The target is GBM95_00095, a small UPF0250 protein from Sutterella. The site in question spans a helix, several strands and their neighboring loops, and the binder is a 125-residue nanobody. All structures and binding effects here are computed, so experiments might tell a different story.

Target sequence: MTEAEKKDVVTIDSEVVQDKESEQLKEAVEQSEALMKFPMEFPIKVMGDASPSFPKEIIGITKSHFEDFDEKNVAVTWSRTRKYQCVTITVTARSREQLDDMYRALTACPMVKYAL

Starting nanobody: EVQLVESGGGVVQPGRSLRLSCAASGFTYTRHIDHWVRQAPGKGLEWIGNIMLFGNTKYNPSLKSLVTISRDDSTNTLYLQMNSLRAEDTAIYYCARQDDDNLEDSDDPGDLQYWGKGTLVTVSS

The predicted pose of the binder on its target:
């Protein structure tokens, strides 16, 4: 039962696939870190409560973290079932710390379900 | 091509700890959120928690004190640490991934885009 599933998984993740993917992932992570050259334009997608206050809250958080934020760079859409709203914001990020602080604030916000 | 593979399940005694792993492969380097979800025998899916782009986590409030989610981006591996295991923690444990192209399509845990096959954890004396 679990052995059959593990065998299928191990076969797929076996010698060749597992080794190559680990090496590729390591190189990709290193390249990704090298590609974060600040300042940079950074898109942020935030999904949360389907209420008029949600986009306003996200805009407020964004202004407190990004001094040069332009509110014209905000898009608001609905989730597939309209249970949630998705706010897409583009900011000029000037450091990794600035992004870390922003995502920490988004994660702590009770109205936020997901942030990408 | 894309794949999520859970491991680390098995039989464990009550009160013990267990760490599950989920290896991700074949994904392009897109922005994503990773989740752990479980299903006890005869029950529906129960969301455990997630880990977001920069390592921020959210948990199901009923499980928050029992679990910790982490991720090693250098190996693209997701982890679930479970402590003080009880018989009611017996379940199939799944990892799941959602990316930014499909965020609006993920209203509920069952809507998550990519799933592993699951790993069985049995908590039994």
């Amino acid at each position: 039962m679990t052995e059959a599933e593990k065998k299928d998984v191990v076969t797929i993740d076996s010698e060749v696939v597992q080794d190559k993917e680990s090496e590729q992932l390591k190189e990709a992570v290193e390249q990704s870190e090298a590609l974060m050259k600040f300042p940079m334009e950074f898109p942020i997608k935030v999904m949360g409560d389907a209420s008029p206050s949600f986009p306003k809250e996200i805009i407020g958080i964004t202004k407190s973290h990004f001094e040069d934020f332009d509110e014209k760079n905000v898009a608001v859409t609905w989730s597939r079932t309209r249970k949630y709203q998705c706010v897409t914001i583009t900011v000029t990020a000037r450091s990794r710390e600035q992004l870390d602080d922003m995502y920490r604030a988004l994660t702590a916000c009770p109205m936020v379900k997901y942030a990408l | 091509e894309v794949q999520l593979v859970e491991s680390g399940g098995g039989v464990v005694q009550p009160g013990r700890s267990l760490r599950l792993s989920c290896a991700a492969s074949g994904f392009t380097y897109t922005r994503h959120i990773d989740h752990w979800v479980r299903q006890a025998p005869g029950k529906g899916l129960e969301w455990i928690g997630n880990i977001m782009l920069f390592g921020n986590t959210k948990y199901n409030p009923s499980l928050k004190s029992l679990v910790t989610i982490s991720r090693d981006d250098s190996t693209n591996t997701l982890y679930l640490q479970m402590n003080s295991l009880r018989a009611e923690d017996t379940a199939i444990y799944y990892c799941a991934r959602q990316d930014d192209d499909n965020l609006e399509d993920s209203d509920d845990p069952g809507d998550l885009q990519y799933w592993g096959k699951g790993t069985l954890v049995t908590v039994s004396s």

Residues are numbered sequentially along each chain, not by an antibody scheme. Each mutant is built from the best design so far, the incumbent, and compared with it.

## L112->V

When L112->V is introduced into the starting nanobody, predicted binding is weakened. This CDR3 leucine has no steady contact with the target, yet the shorter valine leaves the complex without a reliable pose. Contacts don't explain the loss, and leucine stays.

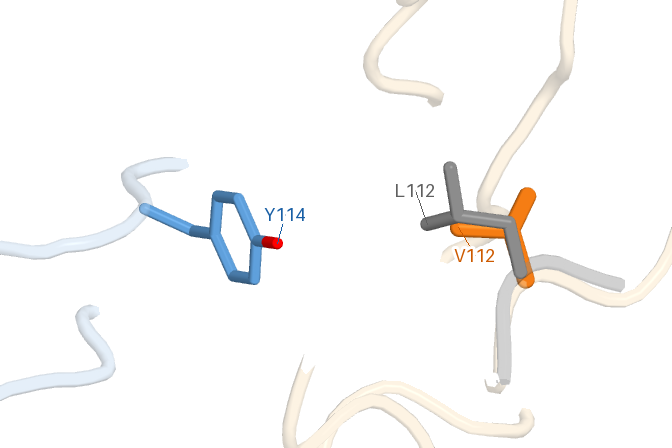
L112->V overlaid on the earlier pose near target Y114, with the old side chain gray, the new one orange and the target blue. In every panel, a dashed line is a polar contact in that particular model; a bond that most other predictions lack is treated as absent in the text.

## N56->T/K58->H

Relative to the incumbent, N56->T/K58->H is predicted to strongly disfavor complex formation. In CDR2, N56 rests against target Y103 and T107, while K58 touches T107 and hydrogen-bonds to the target's V112 backbone. The mutant cannot be placed with confidence, and either swap could be responsible.

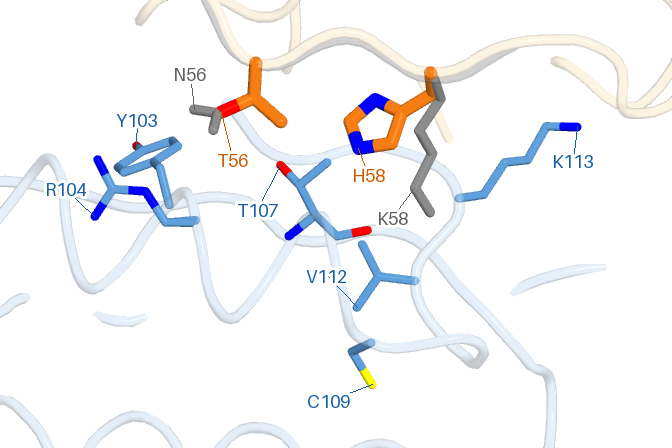
N56->T/K58->H overlaid on the earlier pose, beside target Y103, T107 and V112.

## D100->E

Once D100->E is introduced, the modelled interaction strengthens greatly. The CDR3 aspartate touches target L116 and hydrogen-bonds through its backbone to target K45. Glutamate, one carbon longer, keeps only the bond.

The pose shifts, bringing hydrogen bonds from binder Q98 to target Y114 and binder D105 to target S79, while binder L103 and E104 lose some contacts. The benefit may come from this wider resettling. This mutant becomes the incumbent.

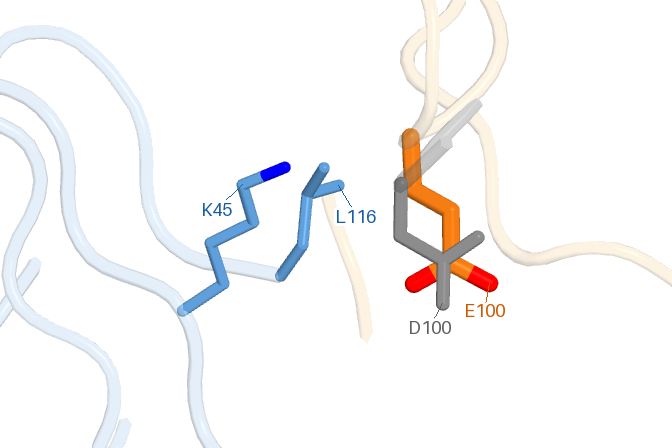
D100->E with target K45 and L116.

## N56->T

With N56->T alone, predicted binding is weakened. Threonine lies against target Y103 and T107 just as asparagine does, and binder M52 even gains contact with target A115. Nothing in these contacts accounts for the drop, and the swap is discarded.

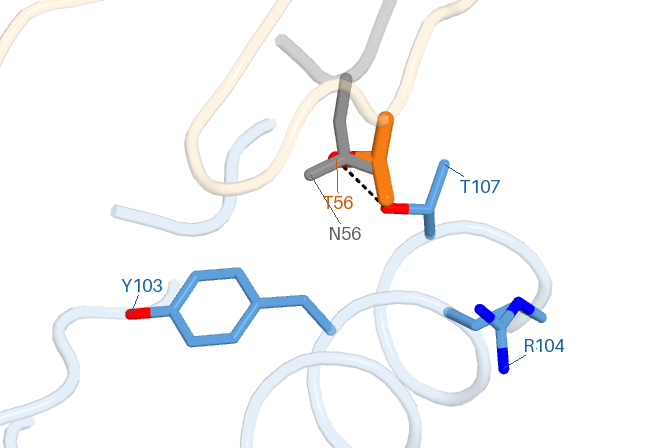
N56->T with target Y103, R104 and T107.

## N56->R/P109->I

N56->R/P109->I seems to leave predicted complex formation about the same. Arginine retains asparagine's contacts with target Y103 and T107 but brings its positive charge near target R104. Binder position 109, in CDR3, makes no lasting contact either way.

Elsewhere, binder E104 gains a salt bridge to target K45, while binder Q98 and D105 lose their hydrogen bonds. Gains and losses may cancel, and the incumbent stays.

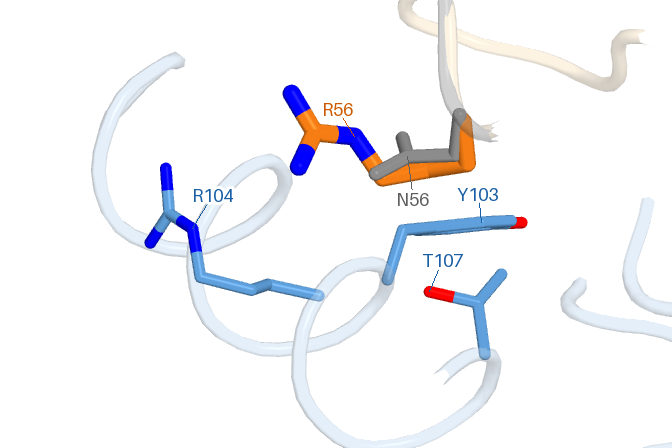
N56->R near target Y103, R104 and T107, with the old binder overlaid on the new pose.

## D99->E

Once D99->E is introduced, the computed interaction weakens. This CDR3 aspartate has no steady target partner, and glutamate only grazes target L116. The pose shifts and binder E100 picks up contact with L116, which leaves the loss unexplained. D99 stays.

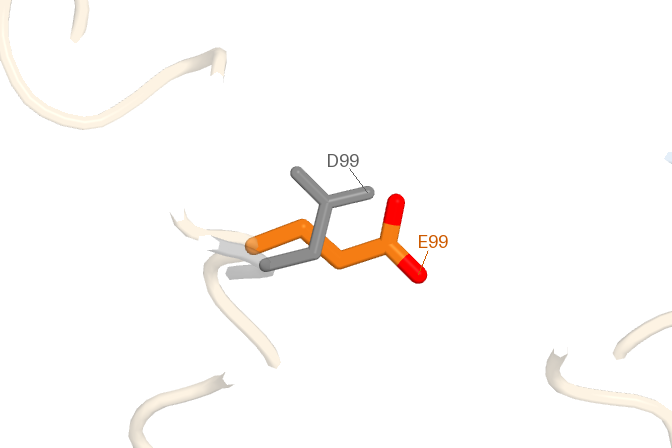
D99->E, with the old binder overlaid on the new pose and no target residue close enough to draw.

## F54->K

When F54->K enters the incumbent, predicted binding is sharply weakened. The CDR2 phenylalanine nestles among target F42, R96, L99 and Y103, whereas the lysine mutant has no dependable pose. A flexible, charged chain probably fits poorly into this largely hydrophobic patch, especially beside the positive R96.

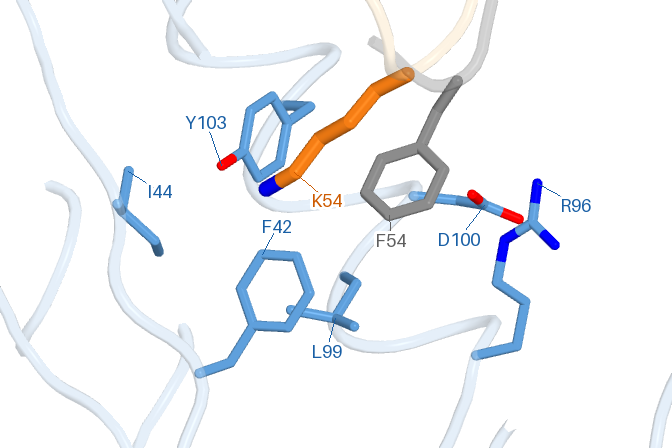
F54->K overlaid on the earlier pose, among target F42, R96, L99 and Y103.

## P109->I

Relative to the incumbent, P109->I alone appears to leave modelled complex formation essentially unaffected. Neither side chain holds on to the target. Nearby contacts reshuffle, with binder L103 trading target L116 for Y114, but the incumbent keeps its place.

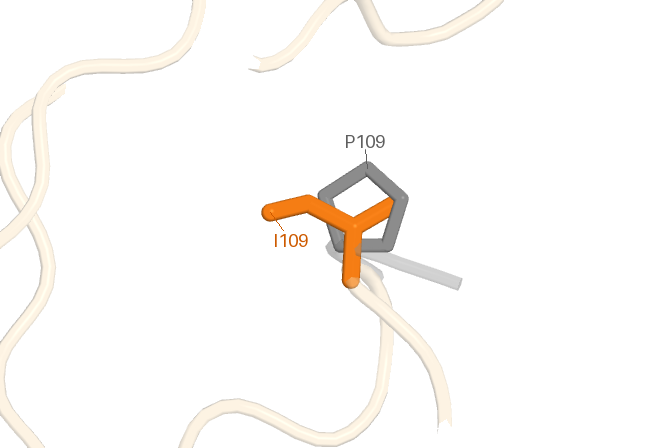
P109->I, with the old binder overlaid on the new pose and no target residue within drawing range.

## F54->K/N56->W

Once F54->K/N56->W is introduced, the predicted interaction weakens severely. Both original residues lean on the target helix around Y103, and no convincing pose emerges for their replacements. Lysine alone already causes a large loss, so this says little about tryptophan.

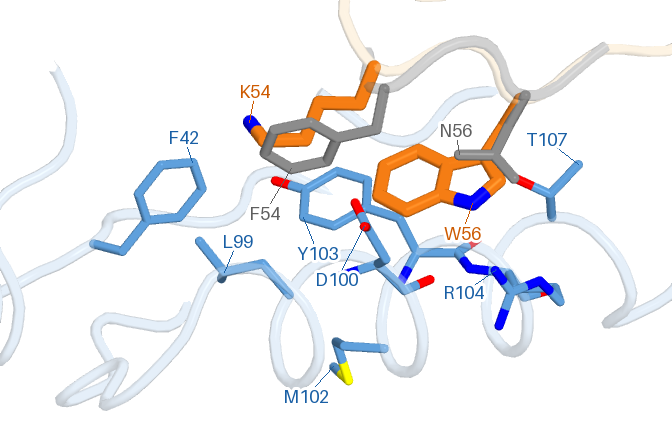
F54->K/N56->W overlaid on the earlier pose, near target F42, L99, Y103 and T107.

## N56->D/T57->A

With N56->D/T57->A, computed binding is weakened. Aspartate leaves target Y103 and T107 for a salt bridge with R104, and alanine loses threonine's faint touch on T107. In the shifted pose, binder L53 also parts from target F42 and Y103. The new charge pair may not repay the lost packing, though the two swaps' effects can't be separated.

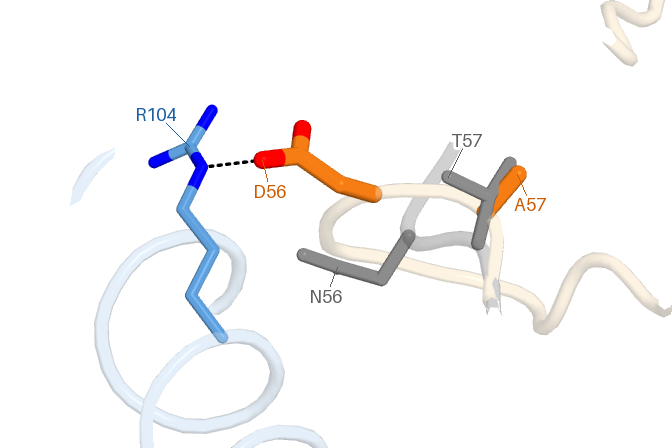
N56->D/T57->A near target R104, with the old binder overlaid on the new pose.

## R31->P/S106->M

Against the incumbent, R31->P/S106->M is expected to heavily disfavor complex formation, and its pose is uncertain. R31 in CDR1 lies against target F42, P43 and L116, hydrogen-bonding to the backbones of the last two. S106 in CDR3 merely brushes target K113. Proline cannot donate those bonds, which is a plausible cost, but neither swap is tested alone.

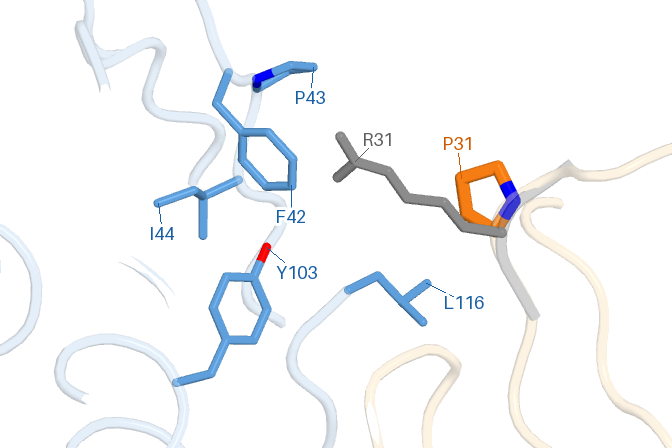
R31->P overlaid on the earlier pose, beside target F42, P43 and L116.

## D107->E/P109->I

Once D107->E/P109->I is introduced, the modelled interaction strengthens. In CDR3, D107 forms salt bridges with target K83 and K113 and a hydrogen bond with Y84. The longer glutamate instead settles along the target loop from S79 to Y84, hydrogen-bonding to S79, T81 and the backbones of R80 and T81. Binder E104 also regains its backbone pairing with target R80.

Binder I109 still has no steady partner and is neutral alone, so glutamate probably drives the gain. Both swaps are carried forward.

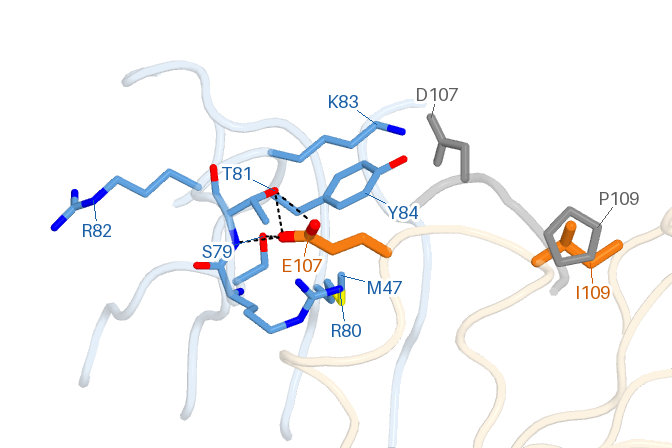
D107->E/P109->I near target S79, R80, T81, K83 and Y84, with the old binder overlaid on the new pose.

## Q98->L

When Q98->L is added, predicted binding is improved. Both side chains sit against target Y114, but nonpolar leucine may suit the aromatic ring better. Further along CDR3, E100 trades its backbone hydrogen bond to target K45 for a salt bridge, and E107 gains a salt bridge to target R80. Leucine joins the incumbent.

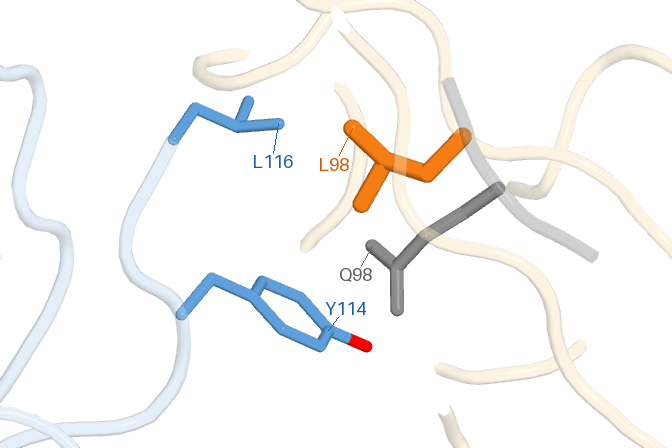
Q98->L with target Y114 and L116.

## I33->E

Relative to the incumbent, I33->E seems to strongly disfavor the modelled complex. The CDR1 isoleucine presses against target Y114 and L116. Glutamate keeps both contacts and adds a hydrogen bond to the target's A115 backbone, but burying a charge among these hydrophobic side chains likely costs more than the bond returns.

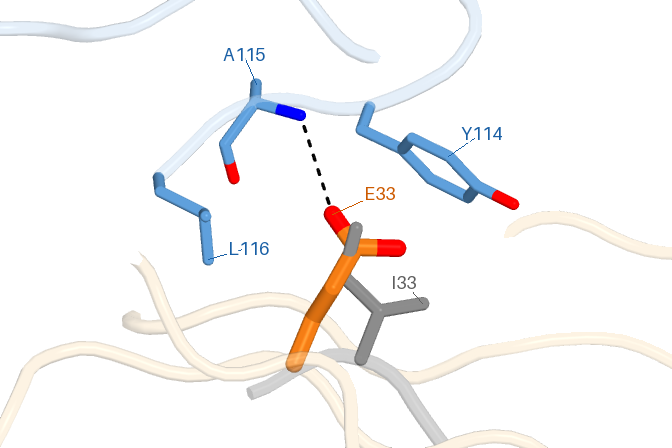
I33->E with target Y114, A115 and L116.

## F54->T

Once F54->T is introduced, the predicted interaction weakens. In the incumbent, phenylalanine reaches target E33, M36, F42, R96, L99 and Y103. Threonine retains only Y103 and is probably too small to fill the space.

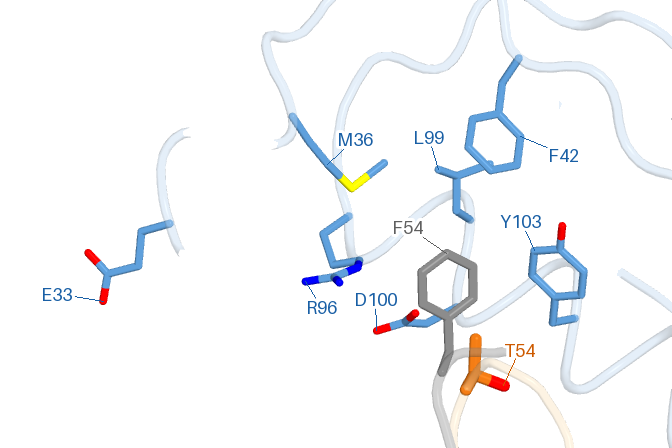
F54->T among target M36, F42, R96, L99 and Y103.

## F54->Q

With F54->Q, computed binding is weakened. The pose shifts, and glutamine touches only target D100 and Y103, giving up most of phenylalanine's contacts. Taken with lysine and threonine, this suggests the patch prefers a bulky hydrophobic group to a polar one, long or short.

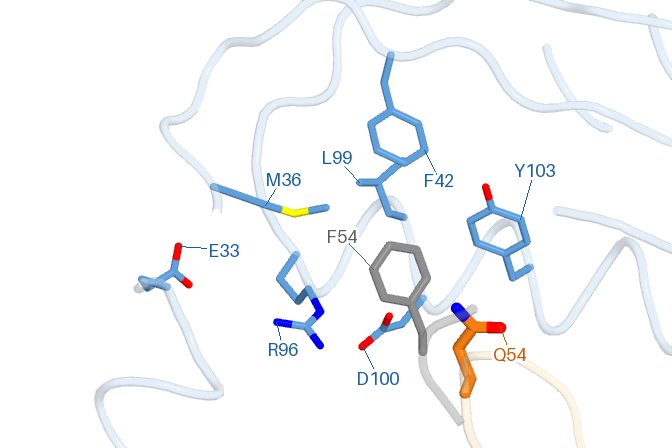
F54->Q among target F42, L99, D100 and Y103.

## L53->Y

Compared with the incumbent, L53->Y is predicted to disfavor complex formation. The CDR2 leucine rests on target Y103, while tyrosine finds no steady partner. The pose shifts and binder M52 loses target T107 and Y114, suggesting that the larger ring doesn't fit here.

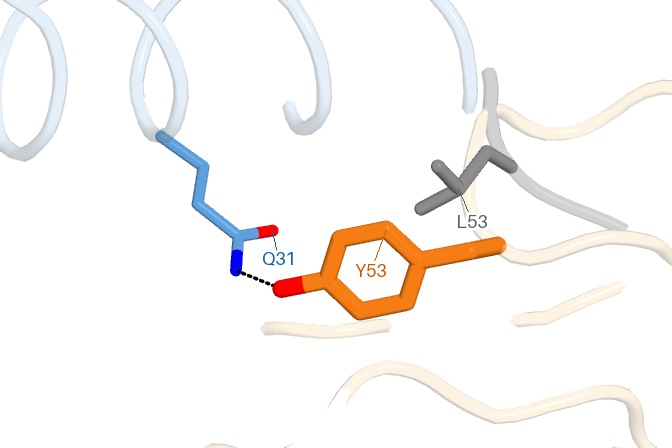
L53->Y near target Q31, with the old binder overlaid on the new pose.

## What this target wants

The best design carries Q98->L/D100->E/D107->E/P109->I, all in CDR3. It is predicted to bind far better than the starting nanobody, with a confidently modelled interface.

Final nanobody: EVQLVESGGGVVQPGRSLRLSCAASGFTYTRHIDHWVRQAPGKGLEWIGNIMLFGNTKYNPSLKSLVTISRDDSTNTLYLQMNSLRAEDTAIYYCARLDEDNLEDSEDIGDLQYWGKGTLVTVSS

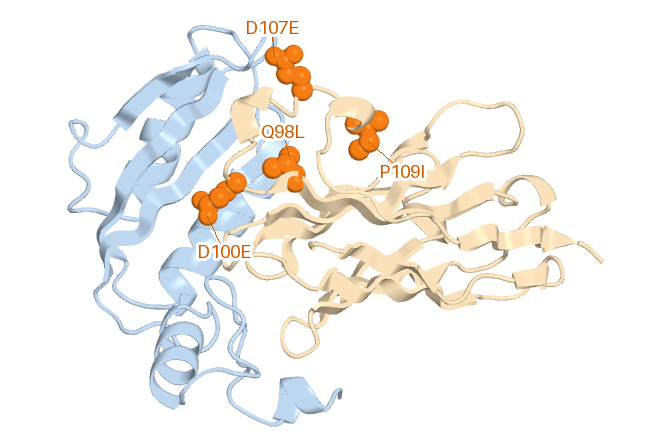
The final complex, with the target pale blue, the binder pale orange and the side chains changed from the start as orange spheres.

The predictions favor hydrophobic side chains on two patches. Binder F54 fills the space around target F42, L99 and Y103, with L53 alongside, while binder I33, L98 and L103 cover the surface formed by target Y114 and L116. Binder R31 and K58 hydrogen-bond to the target's backbone and look worth keeping, although each is changed only as part of a pair.

In CDR3, the predictions favor acidic side chains with enough reach: E100 for target K45, and E107 for the target loop around R80 and T81. The same lengthening is unfavorable at binder position 99, while 109 accepts proline or isoleucine.

They disfavor polar or charged replacements for binder F54, an acid at 33, tyrosine at 53 and valine at 112, and nothing tried at 56 beats asparagine. A new hydrogen bond or salt bridge seems a poor trade here when it buries a charge or costs hydrophobic packing.